Fitting an antibody to a soybean cupin protein

The surface this antibody covers has a greasy side and a charged side. A short helical stretch offers leucines, an isoleucine and a glutamate, and next to it lie beta strands where hydrophobic side chains sit among a lysine, an arginine, a histidine and an aspartate. The target is an (S)-ureidoglycine aminohydrolase cupin domain-containing protein from Glycine subgenus Soja, and the binder is an antibody Fv. Every structure and outcome here is a computer prediction, and none has been tested in the lab.

Target sequence: MTPNKLYFHLSPDLTTVFFHLTPELTMSVESKPTELRLLELGVISWTKWGRAPGQYESHTEAQETYFLLRGRVKFIPKDSTYDPIEFGAGDLVTIPKGLTCTWDISVAVDAHYKFQP

Starting antibody: VH: DVQLQESGPSLVKPSQTLSLTCSVTGDSITDYYWSWIRKFPGNRLEYMGFVFLESLTNYNPSLKSRISITRDTSKNQYYLDLNSVTTEDTATYYCANDSPEYWGQGTLVTVSA VL: DIVLTQSPATLSVTPGNSVSLSCRASQSISNNLHWYQQKSHESPRLLIKYATESVSGIPSRFSGSGSGTDFTLSINSVETEDFGMYFCQQVNTSPPTFGGGTKLEIK

Computed backbone of the complex, before any changes:
Amino acid sequence: MTPNKLYFHLSPDLTTVFFHLTPELTMSVESKPTELRLLELGVISWTKWGRAPGQYESHTEAQETYFLLRGRVKFIPKDSTYDPIEFGAGDLVTIPKGLTCTWDISVAVDAHYKFQP
Amino acid sequence: DVQLQESGPSLVKPSQTLSLTCSVTGDSITDYYWSWIRKFPGNRLEYMGFVFLESLTNYNPSLKSRISITRDTSKNQYYLDLNSVTTEDTATYYCANDSPEYWGQGTLVTVSA
Amino acid sequence: DIVLTQSPATLSVTPGNSVSLSCRASQSISNNLHWYQQKSHESPRLLIKYATESVSGIPSRFSGSGSGTDFTLSINSVETEDFGMYFCQQVNTSPPTFGGGTKLEIK
């Protein structure tokens, strides 16, 4: 199995990539959501979050959705044989509950995020 | 690199509208917040509000009935309108973006009869 | 509104010595605090984001610590160009608010 691009698909409008990390765990990256979509989600009222460049291990206790204002991330699911999932400024990223991963940050992240138990 | 420059009148009469322009240079696709902040005599800073992207706004509640922040992406500019000013609105006005990380030079606006 | 109290109001220091500036929030703001420097007739300059995160182009002698309600900006070996005003800002709760500032001056 190539470490690239396995189990993913695009939304019908080609703005969102869905990554099927396991049969049970799906992550998404939506590029450059519209202003209206960000308004409807309430992004500007979400909690602020920031992180310096570095490698950070994480385990999600609930679904997490991030909107990145700045940053560049290589996201590495634990025990994955796939290439890192990359995202950055202007991306809306949804990470499923129960995922152990590494955030490899090359440009400091400045974001809003929402925790969805 | 982003650079911001305020422009507008330095003297405004009470009851009039204070209108300022922020001209932005540099390629800043990652900057989502376009803010106005003012500094009163005596070093008190007040966050006035922002426009997010092109038109989504959030204003300090103390100013909400009087403030408007708008943006024109074709000119790479954004604007402050503050209605019904009084001498208490005398301050140095800054435009700023993001966190804010980049600030303009500031422009002193005096409100007096 | 969240009130930020900065102390001391004025801090006199001889160049080469180290100092700490305090910012205390009226309620917990997690790590959502930024530090700025403002010299006379200049605009503010961002020094530290999210309490502890260094900013590109800022000398390493500037560092931040703290979380919750108590925050500290440390300047290791103060240089003559460091004299001026220092402000903290919270971004946890709208509207964002600033502290009253600390003036760092030459002893």

Antibody residues carry the prefix H: for the heavy chain or L: for the light chain, and target residues have no prefix. Numbering runs sequentially along each chain. Each mutant is compared with the template, meaning the best design up to that point.

In the starting model, CDR-H2 lies along the helical stretch, touching Glu35, Leu38, Leu39 and Ile44. CDR-H1 covers Phe67, Leu69 and His112, acidic residues from CDR-H1 and CDR-H3 pair with Arg70, and CDR-L2 rests on the strand that runs through Lys48, Trp49 and Gly50.

With L:Pro96Tyr, predicted affinity rises. The proline in CDR-L3 has no lasting contact with the target, whereas the longer tyrosine just reaches Ile44, Lys48 and His112. Elsewhere, H:Glu54 gains a backbone hydrogen bond to Glu35. The ring may fill spare room at the interface, though such light contact is only a partial explanation. This mutant becomes the template.

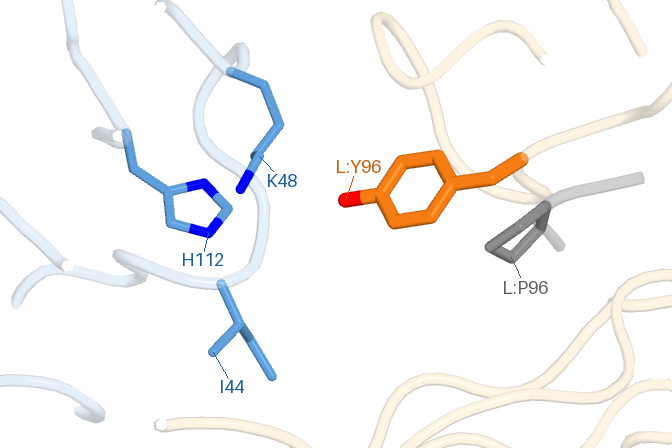
L:Pro96Tyr beside Ile44, Lys48 and His112, with the old side chain in gray, the new one in orange and target residues in blue. Here and below, any dashes link polar atoms that lie close in one sampled model; a bond that most other predictions lack is treated as absent in the text.

L:Tyr50Pro is computed to be unfavorable. This CDR-L2 tyrosine lies against Lys48, Trp49, Gly50 and Asp110 and hydrogen bonds to Asp110, and proline keeps none of that. Glycine leaves a strand's backbone exposed, making a good resting place for a flat ring, and proline is probably too short to cover it. The tyrosine stays.

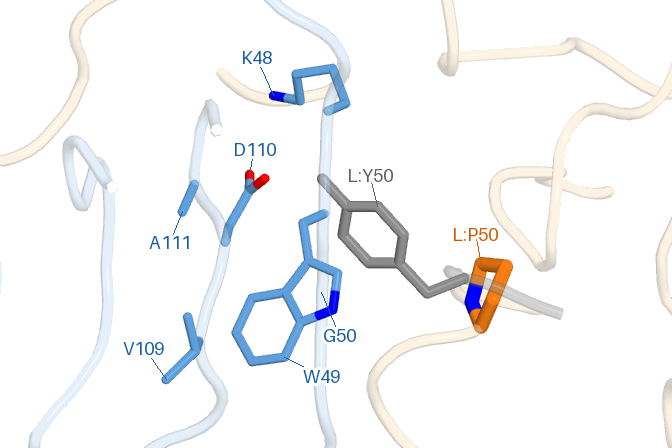
L:Tyr50Pro with Lys48, Trp49, Gly50 and Asp110.

H:Tyr33Glu outperforms the template in silico. In the template, this CDR-H1 tyrosine leans on Leu69. Glutamate keeps that contact, forms a salt bridge with Lys48, and both touches and hydrogen bonds to His112. It seems to suit a mixed site, with its methylene groups available to the leucine and its carboxylate to the polar neighbors. In the light chain, L:Glu53 gains contact with Arg51, while L:Tyr50 stops resting against Asp110. The mutation is carried forward.

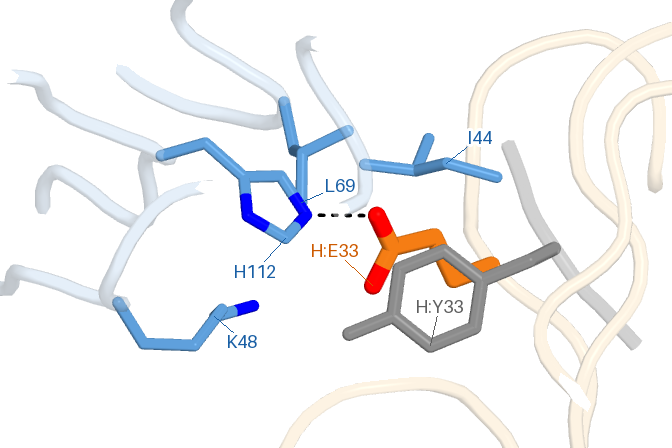
H:Tyr33Glu among Ile44, Lys48, Leu69 and His112.

Computed binding goes down sharply with H:Tyr32His + H:Asn58Tyr. Histidine at H:32 sits against Arg70 as the tyrosine does. At H:58 in CDR-H2, however, asparagine hydrogen bonds to the backbone of Ile44, and tyrosine merely grazes that residue. H:Leu52's position, still occupied here by H:Phe52, also loses touch with Ile44, and H:Leu56 gives up its backbone hydrogen bond to Glu35. New contacts from H:Leu56 to Leu38 and from L:Asn92 to Thr47 do not make up the difference. The looser hold on Ile44 is a plausible cause, but neither mutation is tested alone. Both are dropped.

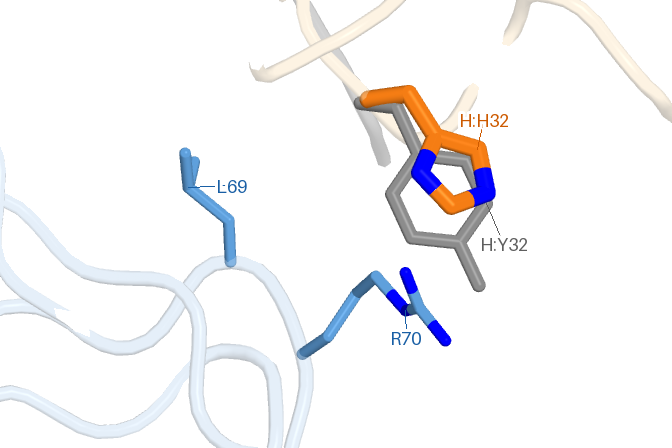
H:Tyr32His next to Leu69 and Arg70.

H:Glu54Ser is predicted to destabilize the complex severely. This CDR-H2 glutamate makes a backbone hydrogen bond to Glu35 while holding its own negative charge close to that residue. Serine would seem to relieve the repulsion and spare the backbone bond, yet the mutant cannot be placed on the target with any confidence. The contacts do not explain this, and the glutamate is retained.

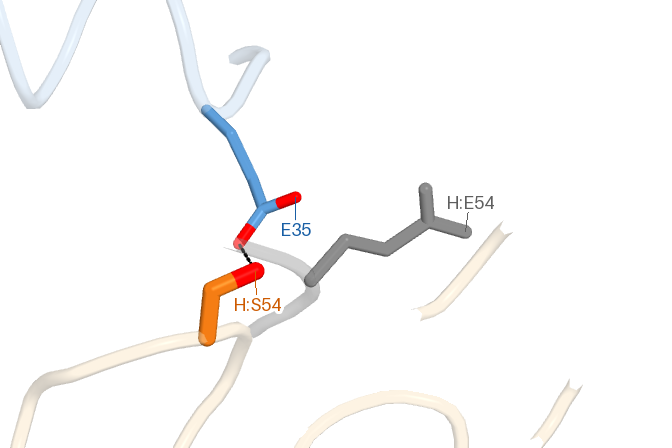
H:Glu54Ser near Glu35.

One position earlier, H:Leu53Val underperforms by a wide margin in silico. Valine still touches Glu35, as leucine does. H:Leu56 trades its backbone hydrogen bond to Glu35 for contact with Leu38, and H:Asp27 picks up a salt bridge with Arg70. These changes look small for so large a loss. Perhaps the shorter, beta-branched side chain alters how the loop sits on the helix. The template is unchanged.

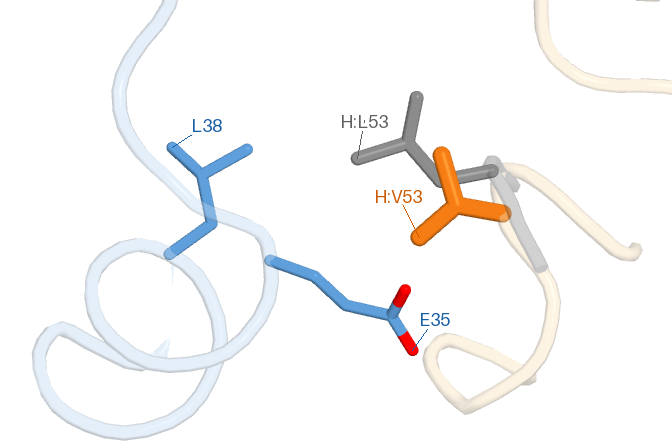
H:Leu53Val beside Glu35 and Leu38.

H:Thr57Ile + L:Tyr50Phe leaves predicted affinity about level. Threonine and isoleucine at H:57 both only brush Ile44. Phenylalanine at L:50 still covers Lys48, Trp49 and Gly50, but lacks the tyrosine's hydrogen bonds to Asp110 and the Trp49 backbone. H:Tyr32 now touches and hydrogen bonds to Asp110, H:Asp98 loses its salt bridge with Arg70, and H:Leu56 again exchanges its Glu35 hydrogen bond for Leu38 contact. Gains and losses may be cancelling, and the pair is not adopted.

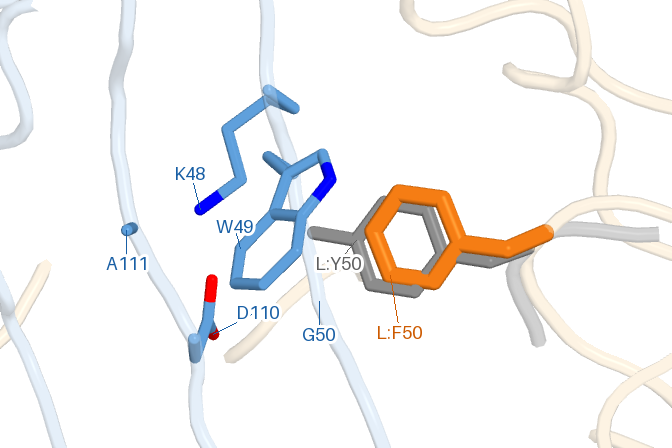
L:Tyr50Phe over Lys48, Trp49, Gly50 and Asp110.

H:Glu101Asp is computed to be roughly neutral. Either acid at this CDR-H3 position forms a salt bridge with Arg70. Arginine is long and flexible, so it can presumably meet a partner that is one methylene shorter. The template keeps its glutamate.

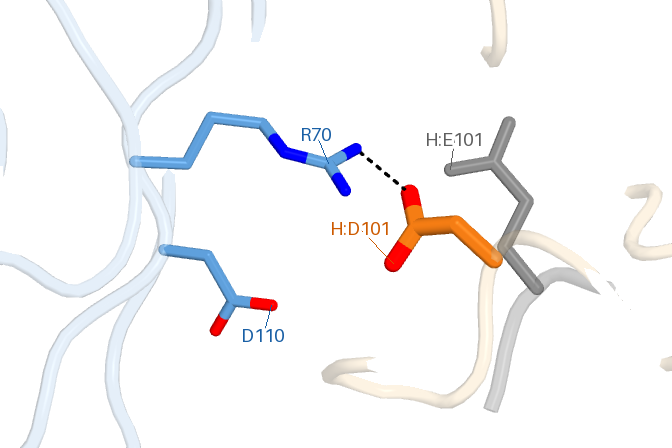
H:Glu101Asp with Arg70 and Asp110.

Predicted affinity falls steeply for H:Phe52Ser + H:Leu56Ala. In the template, H:Phe52 presses against Ile44, Phe67 and Leu69, while H:Leu56 covers Glu35, Leu39 and Ile44 and makes its backbone hydrogen bond to Glu35. With both side chains cut down, no reliable binding position emerges. Removing so much nonpolar surface probably leaves CDR-H2 little to hold the greasy patch with, although the share of each mutation is unknown. Neither is kept.

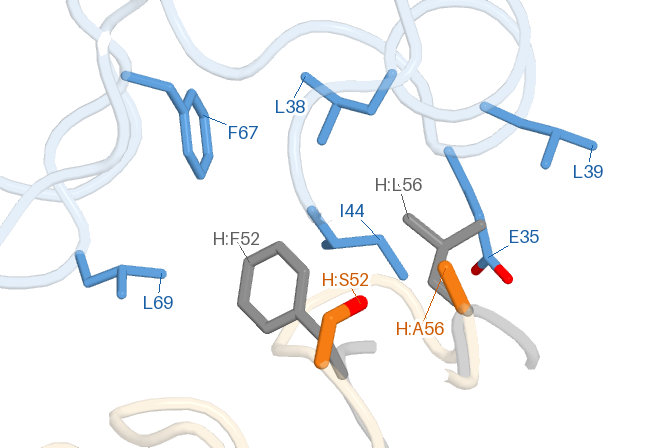
H:Phe52Ser + H:Leu56Ala laid onto the template's pose, with Glu35, Leu39, Ile44, Phe67 and Leu69.

H:Leu53Lys is computed to be strongly unfavorable. Since the leucine rests against Glu35, a lysine might be expected to form a salt bridge there, but the modelled complex has no dependable arrangement at all. Together with the valine result, this suggests that leucine's fit matters more than the charge of its neighbor. The leucine remains.

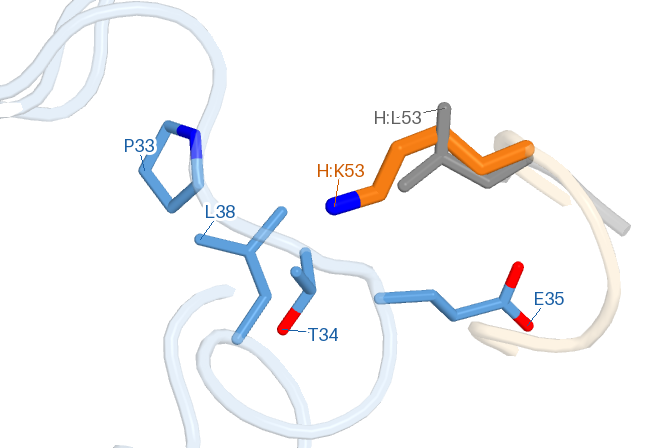
H:Leu53Lys laid onto the template's pose, near Pro33, Glu35 and Leu38.

On its own, L:Tyr50Phe performs about as well as the template in silico. The ring stays on Trp49 and Gly50, though its Lys48 contact goes, as do the hydrogen bonds to Asp110 and the Trp49 backbone. The H:Leu56 backbone bond to Glu35 is lost too. Set beside the proline mutant, this implies that the aromatic ring does most of the work and the hydroxyl is dispensable. With no gain, the tyrosine stays.

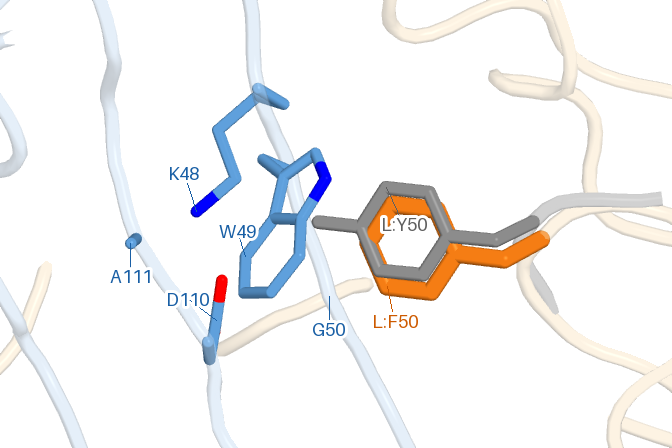
L:Tyr50Phe against Lys48, Trp49, Gly50 and Asp110.

Computed binding holds steady with L:Glu53Tyr. This CDR-L2 glutamate touches Arg51 and hydrogen bonds to the backbone of Ala52. Tyrosine instead lies against Ala52, Pro53 and Ala108, and the H:Leu56 hydrogen bond to Glu35 again disappears. This loop region seems to accept polar and nonpolar contacts about equally, and the template is left as it is.

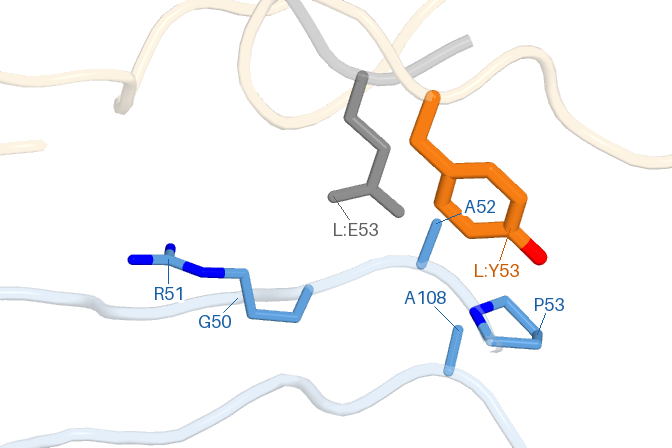
L:Glu53Tyr near Arg51, Ala52, Pro53 and Ala108.

H:Leu53Trp is predicted to destabilize the complex heavily. The large indole leaves Glu35 and lies against Phe67, Leu69 and Gly90. New bonds appear elsewhere, including a salt bridge from H:Asp27 to Arg70 and backbone hydrogen bonds from L:Val91 to Lys48 and from L:Asn92 to Thr47, so a richer set of contacts need not mean a better design. Smaller, charged and larger replacements have now all fared badly at H:53, which points to a need for leucine's particular size and shape. The mutant is set aside.

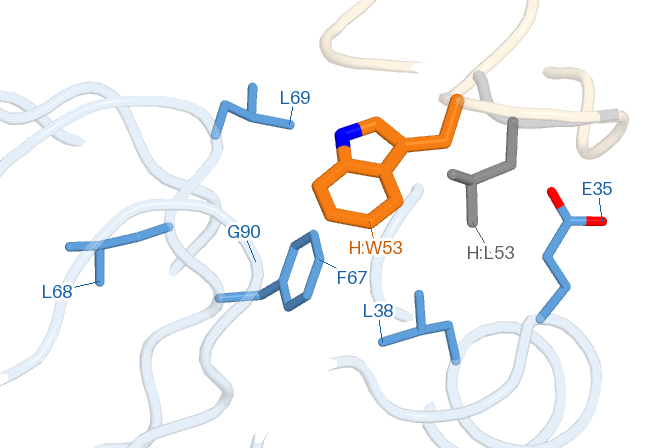
H:Leu53Trp with Glu35, Phe67, Leu69 and Gly90.

With H:Leu56His + L:Tyr96Asn, predicted affinity drops a long way. Histidine keeps the backbone hydrogen bond to Glu35, adds another hydrogen bond to it and still touches Glu35 and Leu39, but it loses Ile44. Asparagine at L:96 gives up the tyrosine's light contact with Ile44, Lys48 and His112, and the antibody shifts on the target. Both mutations withdraw from Ile44, which may be the problem, but their effects cannot be separated. Both are discarded.

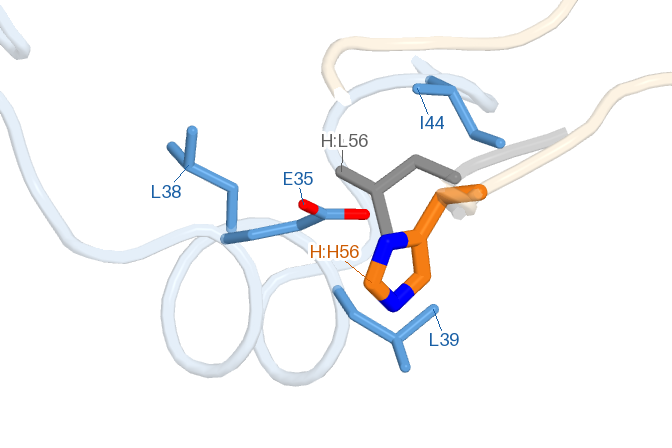
H:Leu56His beside Glu35, Leu38, Leu39 and Ile44.

Computed binding goes up with H:Phe52Leu + L:Val91Thr. Leucine at H:52 keeps Ile44 and Phe67 while letting go of Leu69, and threonine in CDR-L3 rests against Lys48 as valine does. Around them, H:Asp31 gains a salt bridge with Arg70, H:Leu56 reaches Leu38, and L:Asn92 makes a backbone hydrogen bond to Thr47. The H:Leu56 bond to Glu35 is lost, as it is in both neutral and unfavorable mutants, so it is a poor guide to outcome. A smaller hydrophobe may let the loops settle better, or threonine may better suit the lysine's surroundings, but neither can take the credit alone. This mutant becomes the template.

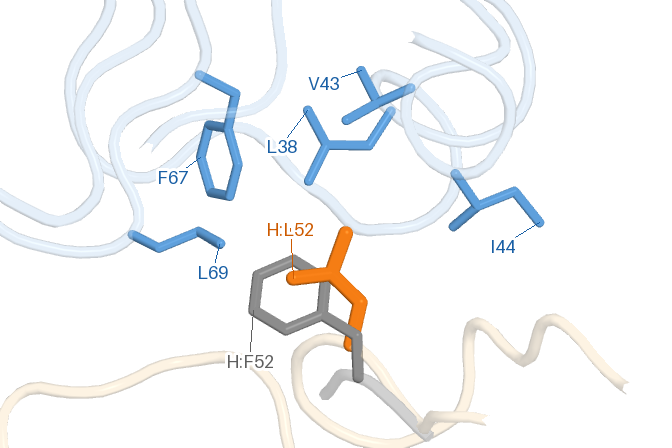
H:Phe52Leu among Leu38, Ile44, Phe67 and Leu69.

The best design overall combines H:Tyr33Glu + H:Phe52Leu + L:Val91Thr + L:Pro96Tyr. It far outperforms the starting antibody in silico, and its interface is predicted with confidence.

Final antibody: VH: DVQLQESGPSLVKPSQTLSLTCSVTGDSITDYEWSWIRKFPGNRLEYMGFVLLESLTNYNPSLKSRISITRDTSKNQYYLDLNSVTTEDTATYYCANDSPEYWGQGTLVTVSA VL: DIVLTQSPATLSVTPGNSVSLSCRASQSISNNLHWYQQKSHESPRLLIKYATESVSGIPSRFSGSGSGTDFTLSINSVETEDFGMYFCQQTNTSPYTFGGGTKLEIK

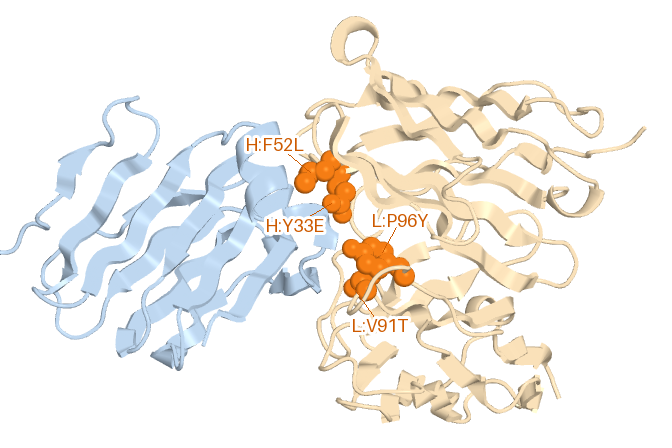
The whole final complex, with the target in pale blue, the antibody in pale orange and the side chains that differ from the start as orange spheres.

Against this target, the predictions favor a CDR-H2 that keeps substantial hydrophobic side chains on the greasy patch. That means H:Phe50 and H:Leu52 on Ile44, with the latter also on Phe67, and H:Leu53 and H:Leu56 along Glu35 and Leu38. H:Glu54 is best left in place, and H:Ser55 and H:Asn58 supply hydrogen bonds to Glu35 and the Ile44 backbone. On the strands, the predictions favor glutamate at H:33 for Lys48 and His112, and an aromatic ring at L:50 over Trp49 and Gly50. Acids at H:31, H:98 and H:101 face Arg70, with either glutamate or aspartate serving at H:101. Tyrosine is preferred to proline at L:96, even though it has no firm contact in the final model, while L:53 has room for variation.

The changes to avoid, by the same predictions, are valine, lysine or tryptophan at H:53, serine at H:54, proline at L:50, and combinations that shrink H:52 and H:56 together or otherwise loosen the hold on Ile44.